An aspartate, flanked by a histidine and a cysteine, puts a negative charge on the helical surface where this nanobody meets its target, streptomycin 3''-adenylyltransferase. Every verdict on binding comes from a prediction of the interface, and structures and outcomes alike are computed rather than measured.

Target: MGDERNVLLTLARMWRTLVTGEFVSKDVAADWAAARLPAIQAAVLADARETYLRGGEEDWRNRQQELQLTVSSLHDCVLMNL

Starting nanobody: QVQLQESGGGSVQPGGSLTLSCAASGYTSSIYSIGWFRQAPGKENEGVAAIAISTGFATYADSVKGRFTISRDNAKDTVYLRMNSLKPEDTAIYYCASKDKRYLRRGRYLYWGQGTQVTVSS

Computed backbone of the complex, before any changes:
Amino acid sequence: MGDERNVLLTLARMWRTLVTGEFVSKDVAADWAAARLPAIQAAVLADARETYLRGGEEDWRNRQQELQLTVSSLHDCVLMNL
Amino acid sequence: QVQLQESGGGSVQPGGSLTLSCAASGYTSSIYSIGWFRQAPGKENEGVAAIAISTGFATYADSVKGRFTISRDNAKDTVYLRMNSLKPEDTAIYYCASKDKRYLRRGRYLYWGQGTQVTVSS
């Protein structure tokens, strides 16, 4: 608990860096990654990006399945580009 | 709890095509995704493509995009890797592996097949 936003944004940035060779801010990487994910997972990542920019906190308690699917997709995207 | 068996490997000339199959058995309802990995002589194991079983979301290594297609047949518990426009650098042992719904943190592929050889040479 509390790590979920950081996991999502770090994986997105890793993925962006591996594919493009550019190291960008987490919010830029999140936008880039969200455009490349299924809609529900894109929305999870967009919510993580929004709270990152504002400094707020997400409530993931009712979204655990969506969160795990999004993390797993991002992990696969990173893994396939290592 | 999950067993994976690859098939469909072989030798082809550059520009040729092969389709690999990954047949899953055992506790297949636990499978979240199946990925294809390959290892060429003297090189490290690398990811090729993965597909999430429930959604069909697929991701590919940059080196195979546009040439390889991963697909699923959930009724048969089988995943396919259609490889077109094969190049000598695609020569490798290809493995399928599965990610379990119960261990999605860290994204580890826990169950692995034995591998099938793909050789691309004139």

Numbering runs sequentially along each chain, without an antibody scheme. The aspartate is the target's D76, initially met by the binder's K99 and Y109. Each mutant is made from, and compared with, the baseline, the best design so far. Swaps always name binder residues.

## Two aromatic positions

What does Y32H/Y109I do? Predicted binding is far weaker. In CDR1, Y32 lies against the target's L69 and S72 and hydrogen-bonds to the L69 backbone, while in CDR3, Y109 hydrogen-bonds to D76 and rests on L79. The mutant has no reliable placement, and neither swap can be blamed alone.

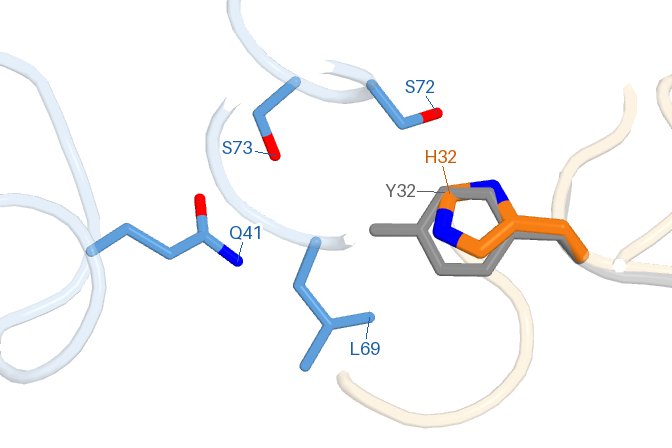
Y32H laid onto the baseline pose near Q41, L69, S72 and S73, with the old side chain gray, the new one orange and target residues blue. Throughout, dashed lines are the polar contacts of just the one model drawn; the discussion ignores those that don't recur across predictions.

## Neighbouring arginines

How does R105W/R106N fare in CDR3? It is predicted to bind better, and becomes the baseline. R105 has no lasting contact, whereas tryptophan settles against the target's E4, V7, L67 and V71. Position 106 only grazes H75 either way. A broad ring covering a largely nonpolar patch is a plausible explanation, though the pair does not isolate it.

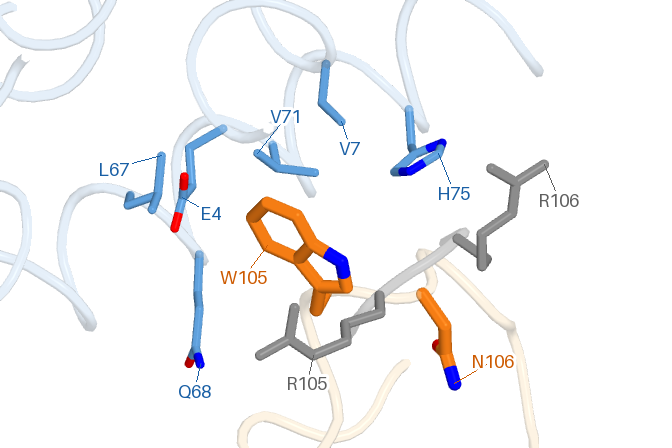
R105W/R106N with the target's E4, V7, L67, V71 and H75.

## Lysine at 109

Does Y109K suit a position beside an aspartate? The swap is predicted to be very harmful. Tyrosine hydrogen-bonds to the target's D76 and packs against D76 and L79, but lysine holds on to neither. The binder's F37 also loses L79, although S33 gains a hydrogen bond to D76. Opposite charge apparently cannot replace a well-placed ring and hydroxyl.

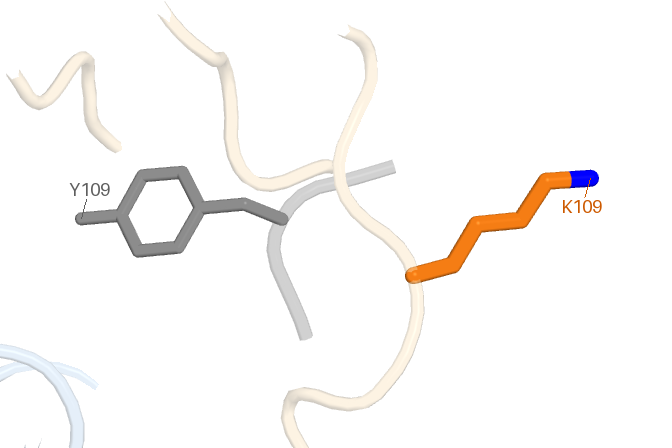
Close-up of Y109K, with the old binder laid onto the new pose.

## Positions 99 and 109

What about K99S/Y109R? This mutant scores far below the baseline, and its position on the target is uncertain. K99, in CDR3, forms a salt bridge with the target's D76 and hydrogen-bonds to the side chain and backbone of S72. Serine is short and uncharged, and the Y109 ring goes too, so either loss could be responsible.

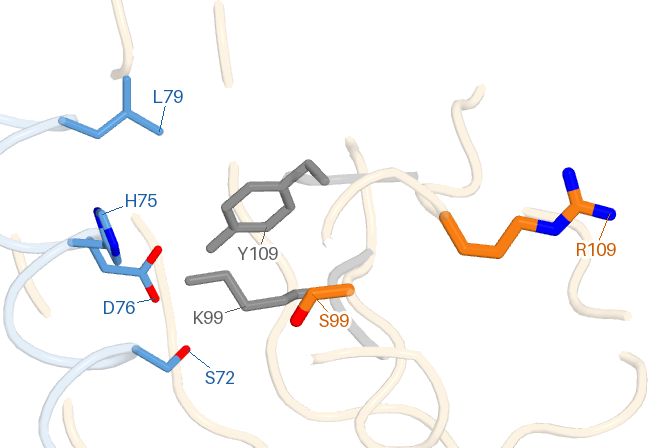
K99S/Y109R laid onto the baseline pose beside the target's S72, H75, D76 and L79.

## Lysine at 32

How does Y32K compare? It is predicted to bind much worse. In the current baseline, Y32 leans on the target's L69 and hydrogen-bonds to S73. With lysine there is no trustworthy pose to inspect, so we can only suspect that a long, positive side chain fits poorly here.

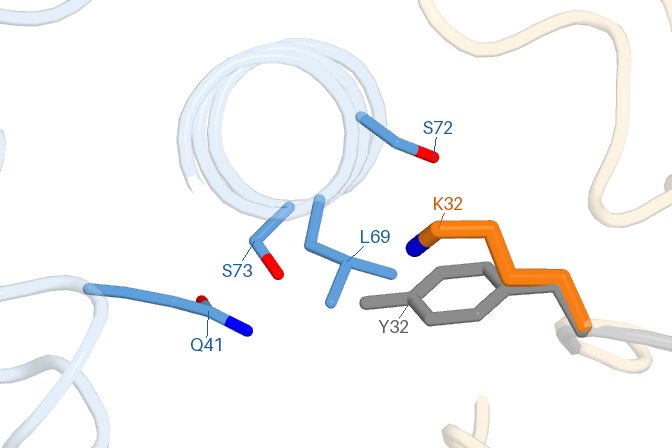
Y32K laid onto the baseline pose near the target's Q41, L69, S72 and S73.

## Valine at 59

Does T59V in CDR2 make a difference? It is predicted to be harmless, scoring about level, and the baseline stays. Valine keeps threonine's contacts with the target's C77 and M80 and adds D76, while the binder's Y32 loses its bond to S73. The two side chains have nearly the same shape, which suggests the hydroxyl is dispensable.

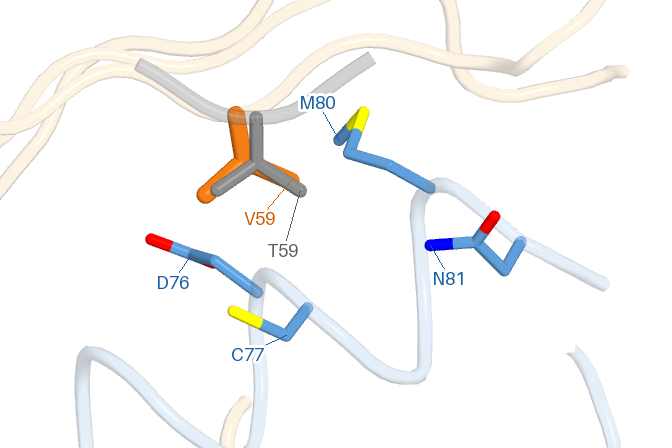
T59V with the target's D76, C77, M80 and N81.

## Tryptophan at 59

And T59W? Predicted binding is much weaker. Threonine sits against the target's C77 and M80, whereas the tryptophan mutant finds no convincing placement. The large ring probably needs more room than this spot offers.

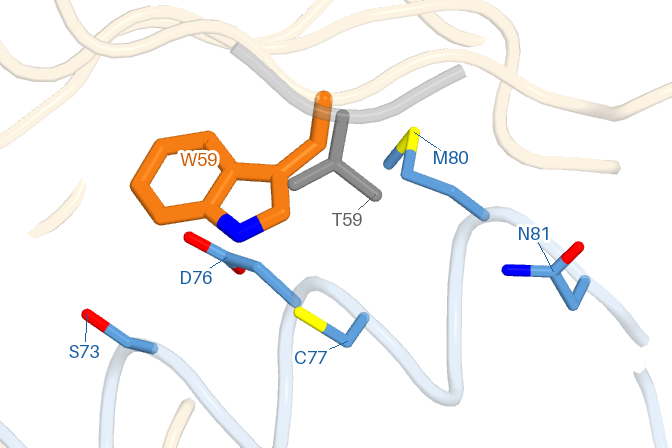
T59W with the target's S73, D76, C77, M80 and N81.

## Asparagine at 105

What happens with W105N? The mutant scores below the baseline. Asparagine makes a hydrogen bond to the target's Q68 but gives up tryptophan's packing on E4, V7, L67 and V71. Covering that patch seems to be worth more than the new polar contact.

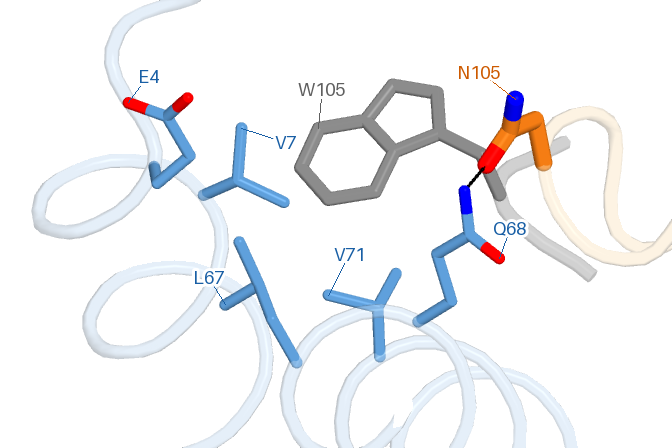
W105N with the target's E4, V7, L67, Q68 and V71.

## Methionine at 59

Where does T59M land? It is predicted to bind worse. Methionine retains the target's C77 and M80 and even reaches W15, while the binder's Y32 loses its bond to S73. That bond also disappears with valine at no clear cost, so the contacts do not explain the drop. Taken together, the swaps here suggest a preference for compact side chains.

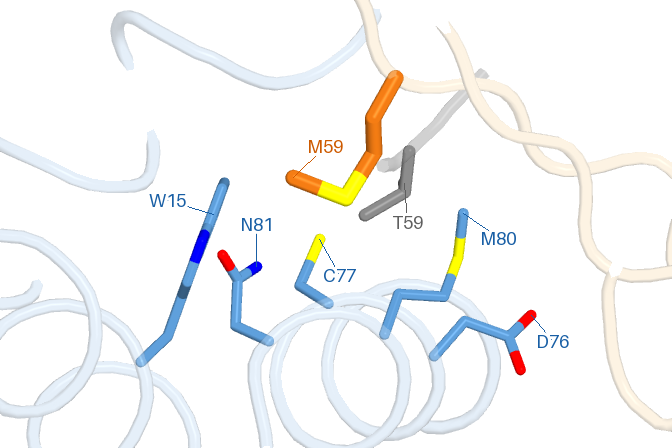
T59M with the target's W15, D76, C77 and M80.

## Positions 57 and 104

What comes of F57I/L104M? Predicted binding is weaker. In CDR2, F57 covers the target's loop residues L37 and P38 along with C77, but isoleucine touches L69 instead. In CDR3, L104 spans Q68, L69 and S72, of which methionine keeps only Q68. The binder's framework F37 also loses L79 and M80. Thinner packing may be the cause, but the swaps cannot be separated.

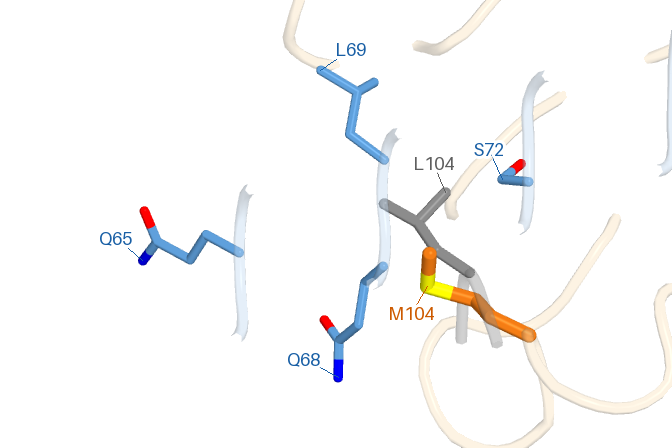
L104M with the target's Q65, Q68, L69 and S72.

## Aspartate at 33

How does S33D in CDR1 turn out? It scores far below the baseline. Serine only brushes the target's D76, and the mutant cannot be placed with confidence. Repulsion between neighbouring carboxylates is a likely reason: even a marginal contact can limit what a position accepts.

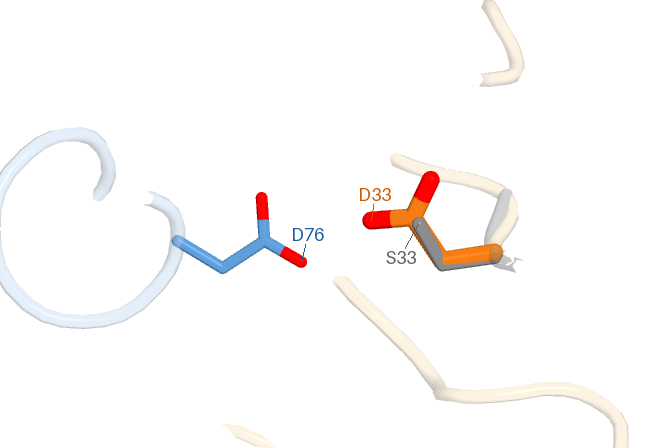
S33D laid onto the baseline pose beside the target's D76.

## Positions 57 and 107

What is the effect of F57Y/G107R? The pair is predicted to be very harmful. F57 lies on the target's L37, P38 and C77, and G107 in CDR3 just skims H75. No dependable pose emerges for the mutant. Arginine might crowd the helix or alter the loop's shape, but the tyrosine could also contribute.

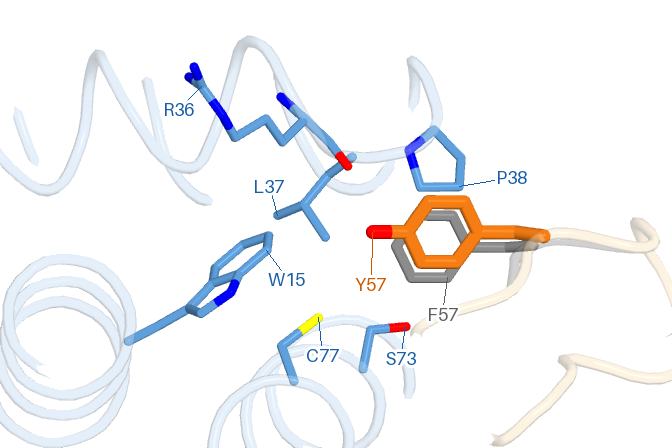
F57Y laid onto the baseline pose near the target's R36, L37, P38 and C77.

## Larger rings in CDR3

How does L104F/Y109W do? It is predicted to bind far worse. Phenylalanine keeps the target's Q68 and S72 but loses L69. Tryptophan makes only glancing contact with D76 and L79, and tyrosine's hydrogen bond is gone. Given the result of Y109K, position 109 is the likelier culprit, although this pair cannot settle that.

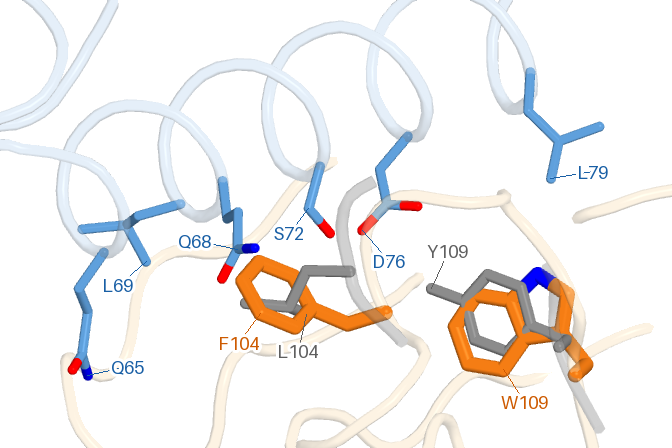
L104F/Y109W with the target's Q68, L69, S72, D76 and L79.

## Positions 57 and 106

What if the swaps are F57Y/N106H? The mutant scores below the baseline. Tyrosine hydrogen-bonds to the backbone of the target's R36 and keeps P38, but loses L37 and C77. Histidine, like asparagine, hardly meets H75. Trading nonpolar packing for a hydrogen bond may be the cost, though F57Y is not tested alone.

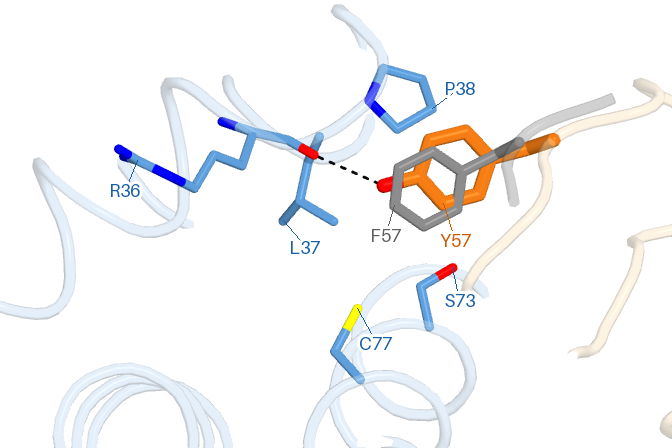
F57Y with the target's R36, L37, P38, S73 and C77.

## Aspartate at 32

What does Y32D bring? Predicted binding is stronger, and the swap joins the baseline. Tyrosine's contacts with the target's L69 and S73 give way to a hydrogen bond with S72. The binder's A50 and T59 now pack against D76 and F57 against S73, while L104 loses L69 and Y109 loses its packing on D76. A short hydrogen-bond acceptor may let the binder seat more closely. Since lysine fares badly here, simply removing the ring is not enough.

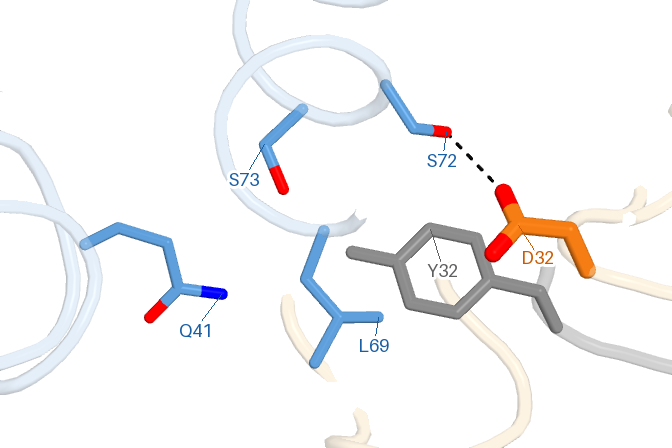
Y32D with the target's Q41, L69, S72 and S73.

## Position 105 alongside D32

How does W105N behave in this new background? It is predicted to bind far worse. W105 now covers the target's M1 as well as E4, V7, L67 and V71, and its backbone hydrogen-bonds to H75. Asparagine keeps no stable contact and the binder shifts on the target, suggesting that the tryptophan anchors the pose.

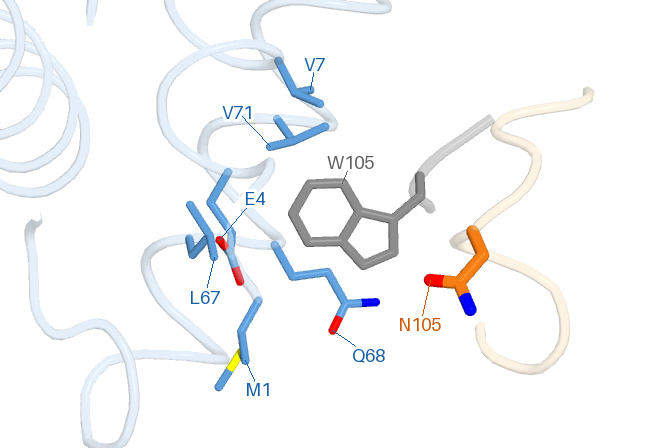
W105N with the target's M1, E4, V7, L67 and V71.

## Arginine at 99

Does K99R change anything? Predicted binding is essentially unchanged, and the baseline keeps lysine. Arginine reproduces the salt bridge to the target's D76 and the hydrogen bonds to S72. Either long, positive side chain appears able to do the job.

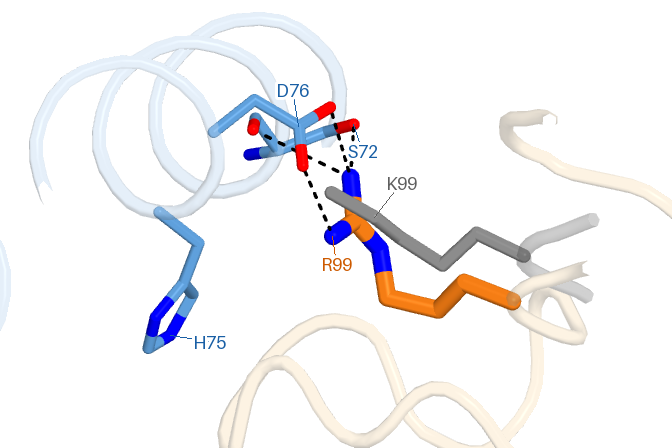
K99R with the target's S72, H75 and D76.

## Arginine at 104

How about L104R? It is predicted to be helpful, and is carried forward. Leucine touches the target's Q68 and S72, and arginine extends this to L69. The binder's W105 gains Q68 and Y109 regains its packing on D76, though T59 loses M80. No salt bridge appears, so the benefit may come from the long side chain lying along the helix while its charged tip stays in water.

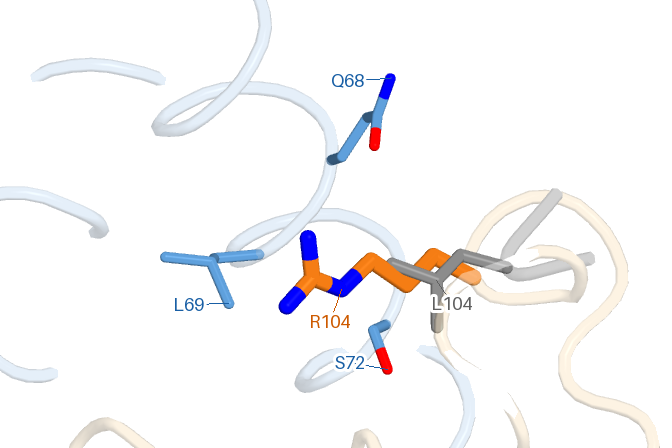
L104R with the target's Q68, L69 and S72.

## Threonine at 54

What does S54T do in CDR2? It scores about the same as the baseline and is not kept. Serine scarcely reaches the target's L69, and threonine makes no persistent contact. The position seems too peripheral for an added methyl group to matter.

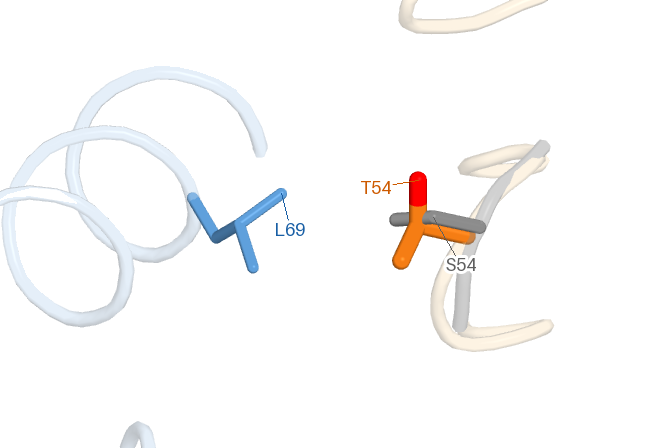
S54T beside the target's L69.

## What the target wants

The best design carries Y32D/L104R/R105W/R106N. It is predicted to bind far better than the starting nanobody, and its modelled interface is confident.

Final nanobody: QVQLQESGGGSVQPGGSLTLSCAASGYTSSIDSIGWFRQAPGKENEGVAAIAISTGFATYADSVKGRFTISRDNAKDTVYLRMNSLKPEDTAIYYCASKDKRYRWNGRYLYWGQGTQVTVSS

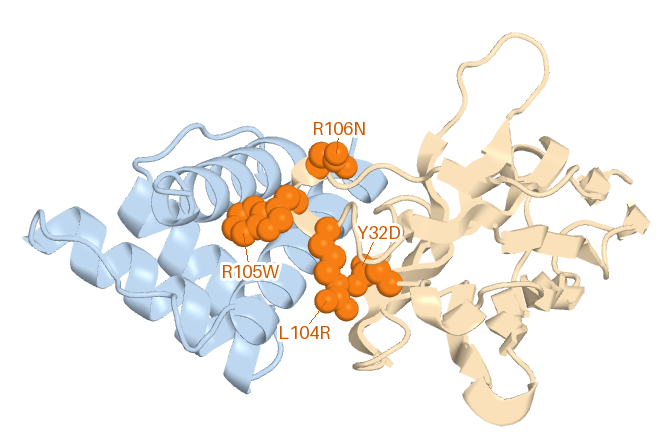
The whole final complex, with the target pale blue, the binder pale orange and side chains that differ from the start as orange spheres.

The predictions favor a polar centre around the target's D76 and S72. Lysine or arginine at binder position 99 engages both, Y109 and S33 hydrogen-bond to D76, and aspartate at 32 hydrogen-bonds to S72.

Around that centre they favor well-fitted packing. Tryptophan at 105 covers the target's patch of E4, V7, L67 and V71, and arginine at 104 lies along Q68, L69 and S72. A compact threonine or valine at 59 sits against C77, and the framework F37 meets L79 and M80. Phenylalanine at 57 covers L37 and P38, though its replacements are tested only in pairs.

They disfavor a negative charge at 33, lysine at 32, long or bulky side chains at 59 and asparagine at 105. Every mutant that replaces Y109 is predicted to bind far worse, so that tyrosine is best kept, with its ring on the target's L79 and its hydrogen bond to D76.